The target is Isoform 3 of Centromere protein K, from Amniota; the sequence shown may be one domain of it.

Target sequence: MVLSTIQSKNEKLKEDLEREQQWLDEQQQILDTLNVLNSDVENQVVTLTESRIFNELTTKIRGIKEFKEKLLLTLGAFLDNHFPLPEASTPKKRKNIQDSNAQLITLNEILEMLINRMFDVPHDPYVKIRDSFWPPYIELLLRYGIALRHPEDPSQIRTSCMVGACGDQKSHH

Starting binder: KDDEDDDDADFDDDENRDEIEDLEEEIEWFEHWTEIIWEIMDMFEESLGPPEREEFWKKIQDLKEEFIEEDRAEDEDEDEDDG

The two are predicted to dock like this:
Amino acid sequence: MVLSTIQSKNEKLKEDLEREQQWLDEQQQILDTLNVLNSDVENQVVTLTESRIFNELTTKIRGIKEFKEKLLLTLGAFLDNHFPLPEASTPKKRKNIQDSNAQLITLNEILEMLINRMFDVPHDPYVKIRDSFWPPYIELLLRYGIALRHPEDPSQIRTSCMVGACGDQKSHH
Amino acid sequence: KDDEDDDDADFDDDENRDEIEDLEEEIEWFEHWTEIIWEIMDMFEESLGPPEREEFWKKIQDLKEEFIEEDRAEDEDEDEDDG
Repeated sequence: MVLSTIQSKNEKLKEDLEREQQWLDEQQQILDTLNVLNSDVENQVVTLTESRIFNELTTKIRGIKEFKEKLLLTLGAFLDNHFPLPEASTPKKRKNIQDSNAQLITLNEILEMLINRMFDVPHDPYVKIRDSFWPPYIELLLRYGIALRHPEDPSQIRTSCMVGACGDQKSHH
Repeated sequence: KDDEDDDDADFDDDENRDEIEDLEEEIEWFEHWTEIIWEIMDMFEESLGPPEREEFWKKIQDLKEEFIEEDRAEDEDEDEDDG
């Protein structure tokens, strides 16, 4: 009577213990799954962040390159309109000036050489004046203060704009 | 300009970090390039007459706004810069 009641209660407690143990195992599996998922999410966030930064920088570099090319084309068109090479009296033959090594180069090409030299070799930014440089262009650049002569060798010129301190912070109207 | 220049959370890949730093230096290099071109254009401003000066500066302003607009469109709309 009492013994059979106790045995029935003991068997029920054993079943409850097994059920709780199984529930605990399931919670452990859920926790393990969540830890793995959290680690995967953290790795994905790191990877996406680095890829996004890299893509942003690459896109900015492309935009800056295109902007630079448009600026140079605009400057080149302006300089060609206002300061053409001297052989304009026979315009058809002078279209190939840029192809000739012994021929004169445009003012825009001279400026590009000066600017590139300053970036490539900032501690020695001078370019030797060549036979392809039309002397009136050199005089123009010096008169406007865009170029400076080397203090010891007047056959060398540089851009007046300096690396690292390019342009005043105080803009002049 | 942003004054943030430190990312202290991610240090697991030094090679990726070096590549990002190289790209950032390249951007600074090209930004200096555009500033020098801008100054050269300013030096030639005195050779322009009033109508040509106005047209020249309008063209330059349009290029600047086009550059800013492309940068803004990348930030606002799509994750991909597919035009």

Every structure and effect below is computed, not measured: each reported effect rests on how a structure prediction model scores the interface.

## D77V

Problem: D77 sits near the end of the binder's helix 2. The variant swaps its negative charge for a small greasy side chain. What does D77V do to the interaction with the target?

Solution: Nothing notable is predicted, so the working design remains the starting binder. The model finds no reliable pose with either residue, which leaves no contacts to compare and no structural reason to offer.

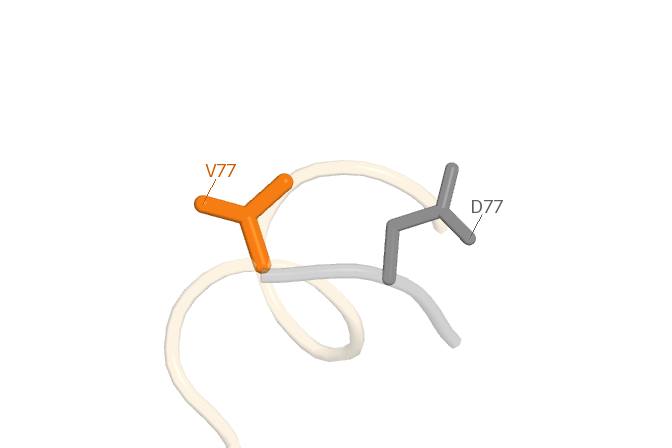
D77V on the binder, with the old binder laid onto the new pose (old side chain gray, new one orange, target residues blue) and no target residue close enough to be drawn. Each close-up shows one of several predicted models, with close polar atoms joined by dashes; only those that persist from model to model count as bonds in the text.

## E39D

Problem: E39 lies in the second half of the binder's helix 1. Aspartate keeps the negative charge on a shorter side chain. What is the binding outcome of E39D?

Solution: No meaningful shift is predicted, and the mutation is not carried forward. The pose is unreliable before and after. The charge is unchanged, which may be part of why so little happens, but no contacts are available to test that.

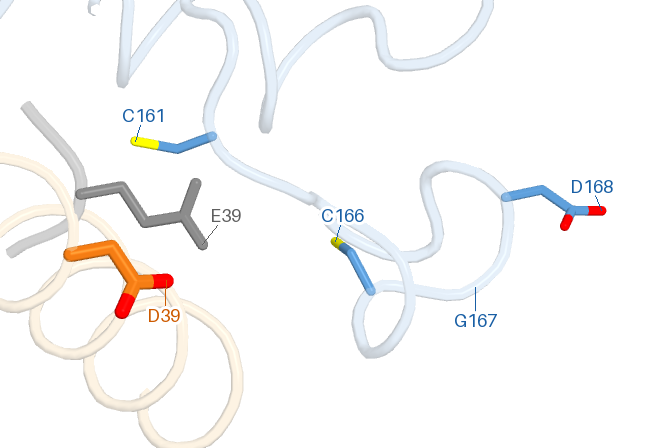
E39D on the binder, with target residues C161, C166, G167 and D168.

## W29V + F67L

Problem: This variant trims two binder aromatics, W29 in the middle of helix 1 and F67 in helix 2, to smaller greasy side chains. In a short answer, what is the expected effect of W29V + F67L on binding?

Solution: It is expected to have no effect, and the working design stays as it is. Again there is no dependable pose on either side of the change. The result therefore says little about what these aromatics do once the binder is properly docked.

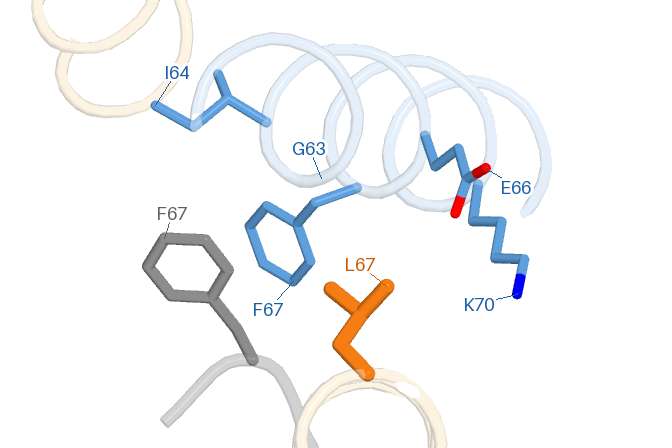
The F67L half of the variant, with target residues G63, I64, E66, F67 and K70.

## E19L

Problem: E19 sits in the first half of the binder's helix 1. The mutation replaces a charged side chain with a greasy one. What does E19L do to the interaction with the target?

Solution: It is predicted to tighten it, and L19 joins the working design. The starting binder had no trustworthy pose, so the old contacts of E19 are unknown. The new L19 rests against F54, L57 and I61 of the target. All three are hydrophobic, so leucine probably suits this patch better than a charged glutamate.

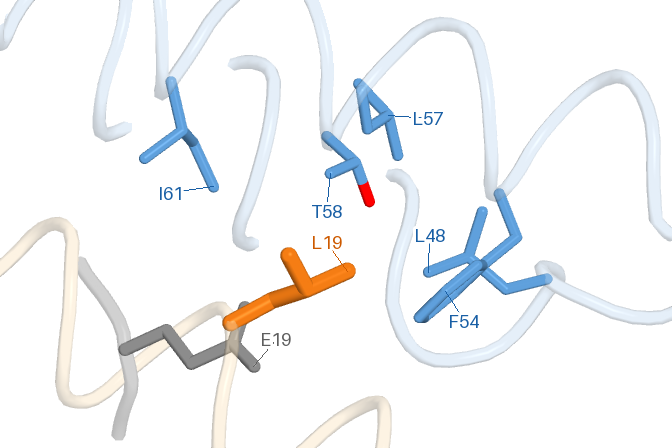
E19L on the binder, with target residues L48, F54, L57, T58 and I61.

## E15K + F56M

Problem: E15 is near the start of the binder's helix 1, and F56 is near the start of helix 2. One mutation reverses a charge; the other replaces an aromatic ring with a flexible chain. What is the binding outcome of E15K + F56M?

Solution: A reduction is predicted, so both mutations are dropped. In the working design, E15 lies against target F54, while F56 lies against target L75 and F78. In the variant neither position has a reliable placement. Losing the ring beside L75 and F78 may contribute, but the two changes came together and cannot be separated.

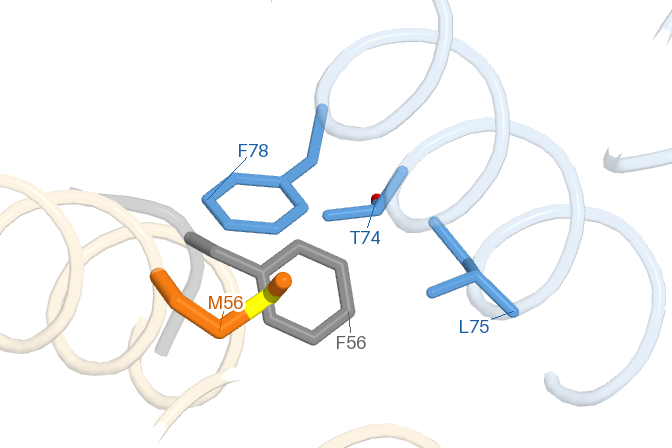
The F56M half of the variant, with target residues T74, L75 and F78.

## N16L

Problem: N16 sits one turn before L19 on the binder's helix 1. Leucine is similar in size but greasy rather than polar. In brief, what is the expected effect of N16L on binding?

Solution: It is expected to diminish binding, and N16 stays. N16 touches target V45 in the working design; L16 has no dependable placement. The contacts do not explain this, since a greasy side chain beside a valine would normally seem a fair match.

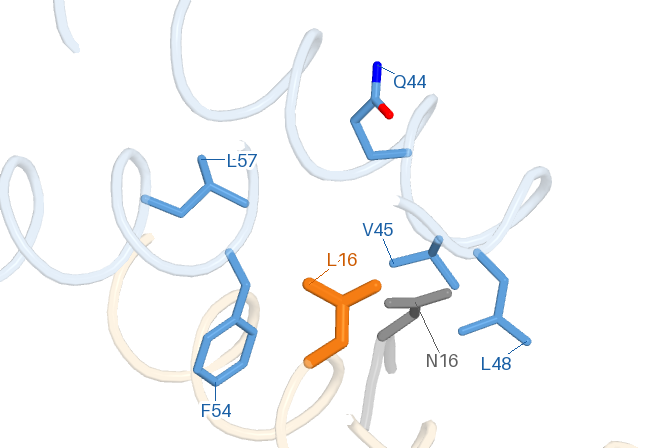
N16L on the binder, with target residues Q44, V45, L48, F54 and L57.

## E31I

Problem: E31 lies in the middle of the binder's helix 1. Isoleucine removes its charge and makes it greasy. What does E31I do to the interaction with the target?

Solution: It is predicted to loosen it, and the working design keeps E31. That glutamate makes only a faint contact with target L31, and I31 makes no lasting one. The whole pose moves, and binder L23 gains a contact with target I61, yet the prediction still falls. The contacts give no clear reason.

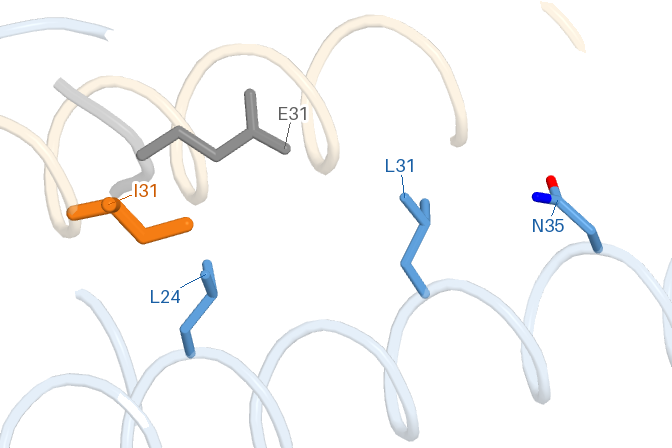
E31I on the binder, with target residues L24, L31 and N35.

## I20T

Problem: I20 is next to L19 on the binder's helix 1. Threonine is smaller and carries a hydroxyl group. What is the binding outcome of I20T?

Solution: An improvement is predicted, and T20 joins L19 in the working design. I20 sat against target V45; T20 instead forms a hydrogen bond with target N38, something isoleucine's side chain cannot do. That bond may help. Further along the helix, binder H32 and E35 also come to rest against target C166.

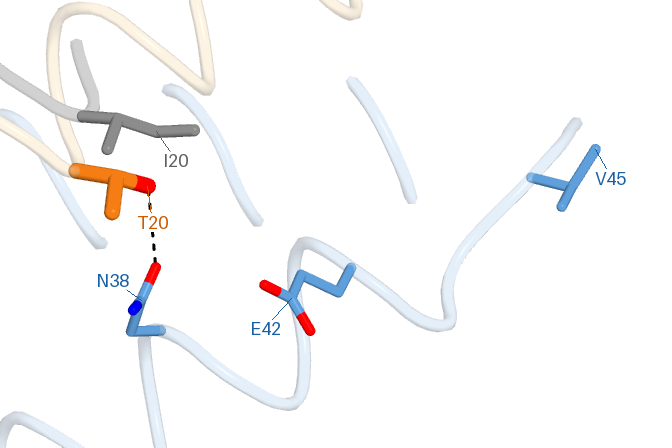
I20T on the binder, with target residues N38, E42 and V45.

## E35S + I36N

Problem: E35 and I36 are neighbors in the middle of the binder's helix 1. One mutation removes a charge and shortens the side chain; the other turns a greasy residue polar. In a short answer, what is the expected effect of E35S + I36N on binding?

Solution: It is expected to diminish binding by a large margin, so neither mutation is kept. E35 loses its firm contact with target C161 and C166, and S35 only brushes Q27 and C161. N36 stays near I115 and C161 and gains a hydrogen bond with T159. Elsewhere, W29 lets go of target I115 and M43 of target F83. The shorter, uncharged residue at 35 may be part of the cause, but this variant cannot divide the blame.

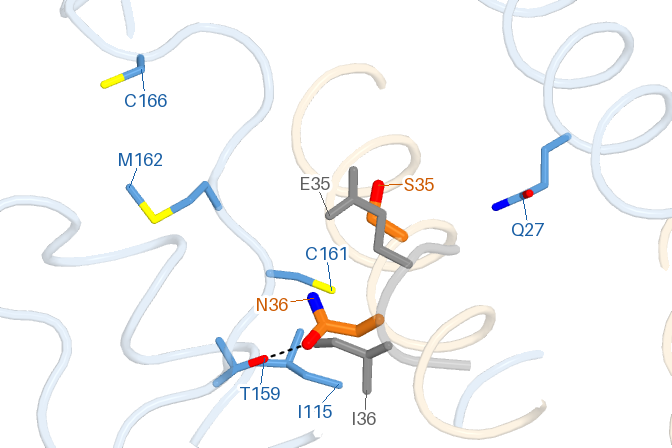
E35S and I36N on the binder, with target residues Q27, I115, T159, C161, M162 and C166.

## E46F

Problem: E46 sits near the end of the binder's helix 1. Phenylalanine replaces its charge with a bulky ring. What does E46F do to the interaction with the target?

Solution: It is predicted to loosen it greatly, and E46 stays. E46 lies against target Y144 in the working design, whereas F46 has no reliable pose. An aromatic beside a tyrosine can look attractive on paper, but the contacts do not show why it fails here.

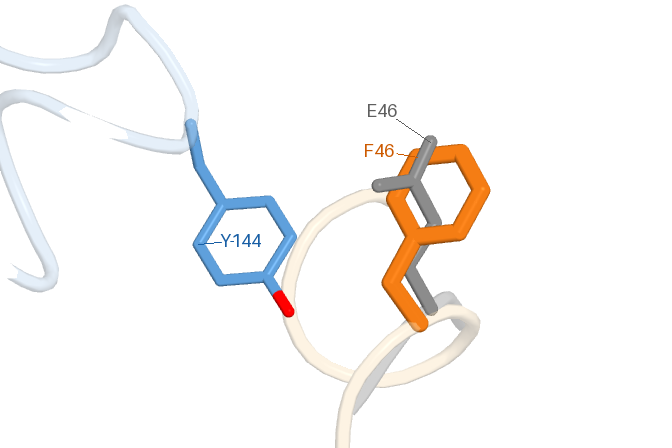
E46F on the binder, with target residue Y144.

## L48I

Problem: L48 is at the end of the binder's helix 1. Isoleucine has the same atoms and the same greasy character, branched differently. What is the binding outcome of L48I?

Solution: A large reduction is predicted, and L48 is retained. L48 touches target H82 and F83; I48 touches F78 and H82, losing F83. Binder W33 also loses target L71, and E35 loses C166. Since size and polarity match, the side chain's shape is the likely issue.

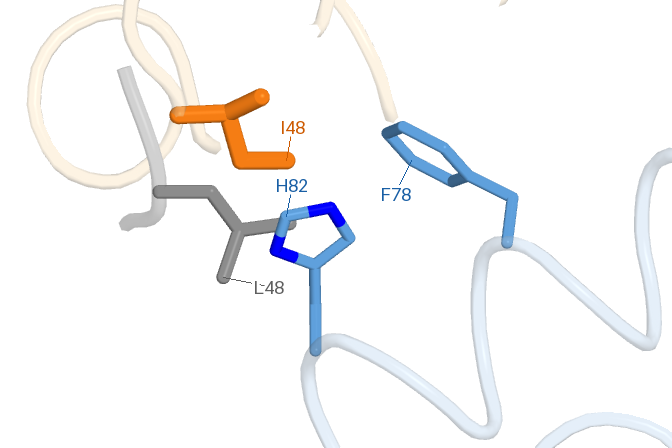
L48I on the binder, with the old binder laid onto the new pose and target residues F78 and H82.

## W29R

Problem: W29, in the middle of the binder's helix 1, now has a dependable pose. Arginine is long and positively charged, with no aromatic ring. In brief, what is the expected effect of W29R on binding?

Solution: It is expected to diminish binding strongly, and W29 stays. The tryptophan spreads over K68, L72, I115 and F119 of the target. The arginine keeps only F119 and adds a salt bridge with D120, while the pose shifts and binder W33 loses target L71. One salt bridge probably does not repay the lost hydrophobic contact.

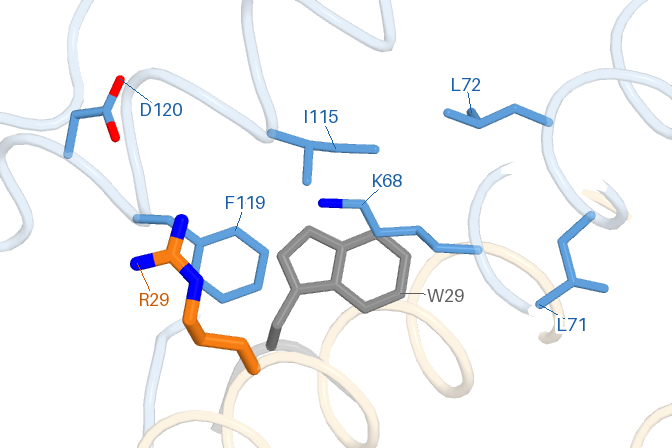
W29R on the binder, with target residues K68, L71, L72, I115, F119 and D120.

## E15R + F67L

Problem: This variant reverses the charge at E15 on the binder's helix 1 and trims F67 on helix 2 to leucine. The target has an F67 of its own. What does E15R + F67L do to the interaction with the target?

Solution: It is predicted to loosen it greatly, and both mutations are dropped. R15 actually gains a firmer contact with target F54. Binder L67 keeps target F67 but loses I30 and I64, which a smaller side chain could well do. Binder D22 gains a salt bridge with target K65, without rescuing the prediction. The two mutations' shares remain unknown.

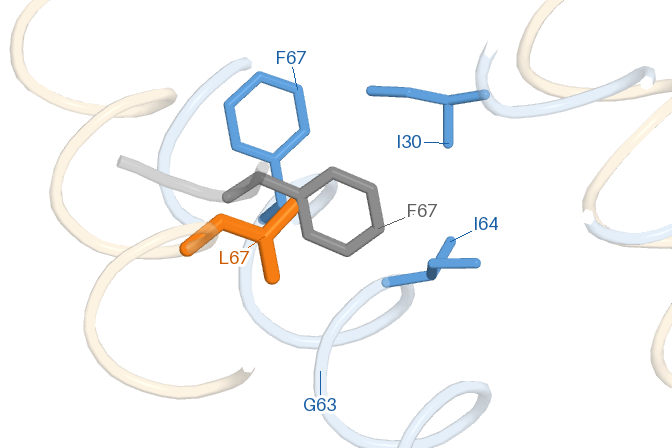
The F67L half of the variant, with target residues I30, G63, I64 and F67.

## E35Q

Problem: E35 returns, this time alone. Glutamine is almost the same size as glutamate but neutral. What is the binding outcome of E35Q?

Solution: A reduction is predicted, so E35 stays. Its contact with target C161 and C166 shrinks to a light touch on C161 and M162. W29 also loses target I115, and H32 loses C166. With size nearly constant, the missing negative charge is a reasonable suspect.

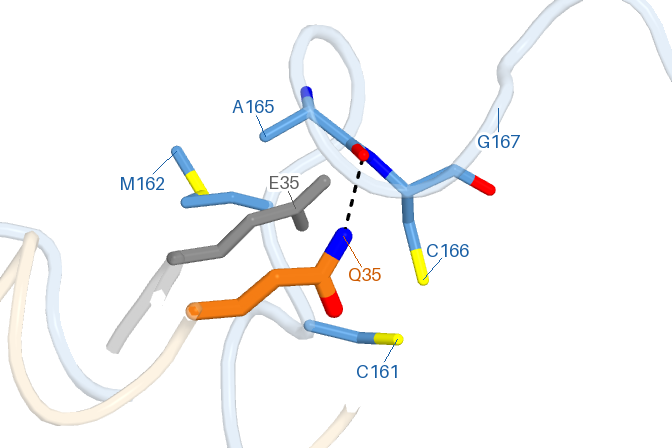
E35Q on the binder, with target residues C161, M162, A165, C166 and G167.

## N16I + I37L

Problem: N16 is revisited with a branched greasy side chain, while I37, in the middle of the binder's helix 1, becomes leucine. In a short answer, what is the expected effect of N16I + I37L on binding?

Solution: It is expected to enhance binding, and both mutations are carried forward. N16 only grazed target F54; I16 sits against I53 and F54. I37 had no lasting contact, while L37 reaches target W23. Binder F44 also gains target L75. Greasy side chains meeting greasy neighbors may explain the gain, though credit cannot be split. W29 loses I115 and H32 loses C166 here too, so those losses alone do not doom a variant.

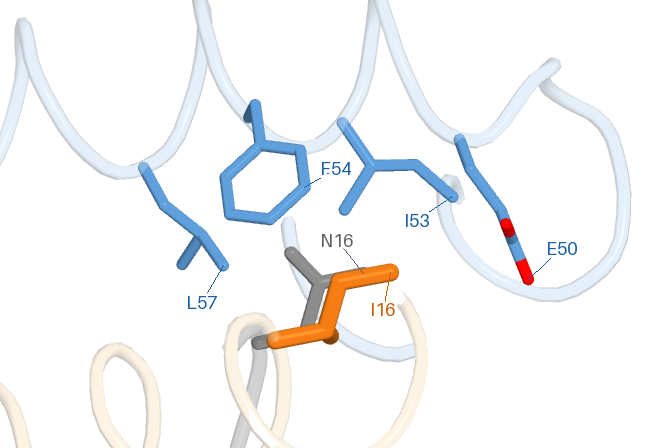
The N16I half of the variant, with the old binder laid onto the new pose and target residues E50, I53, F54 and L57.

## What this target wants from a binder

The best design overall carries E19L, I20T, N16I and I37L, and is predicted to be far better than the starting binder.

Final binder: KDDEDDDDADFDDDEIRDLTEDLEEEIEWFEHWTEILWEIMDMFEESLGPPEREEFWKKIQDLKEEFIEEDRAEDEDEDEDDG

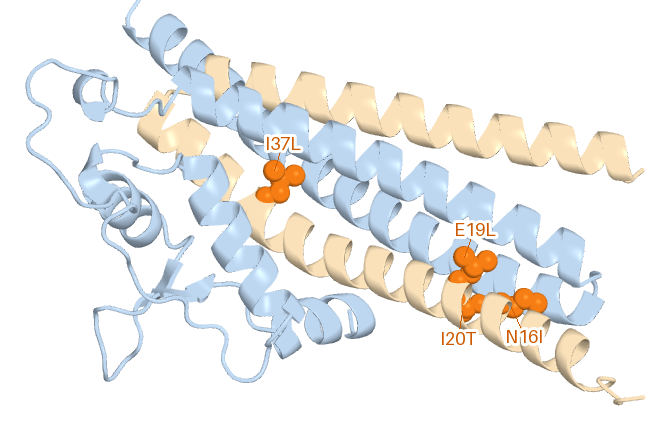
The whole final complex, with the target pale blue, the binder pale orange and the side chains that differ from the start as orange spheres.

The predictions favor a largely greasy helix 1. Near its start, leucine at 19 suits target F54, L57 and I61. Isoleucine at 16 extends that patch, but it was tested only alongside I37L, and leucine there did worse in an earlier design. Threonine at 20 helped when introduced, although its hydrogen bond is not among the final contacts.

In the middle, keep a large aromatic at 29; arginine is strongly disfavored. F30, W33, I36 and I40 also meet hydrophobic target residues, though none was tested alone. Keep glutamate at 35: both replacements did worse, and in the final pose it forms a salt bridge with target K170. At the helix end, keep leucine at 48, where even isoleucine costs a lot, and avoid phenylalanine at 46. Isoleucine at 31 is also disfavored.

On helix 2, F56 and F67 touch greasy target residues and look worth keeping, but their losses always came with another mutation. D77 and E39 were tested only before a reliable pose existed, so they teach little.

Finally, watch the charges. Binder D12, E24, D75 and E78 sit near target glutamates, where like charges should repel. Changing them is an untested idea.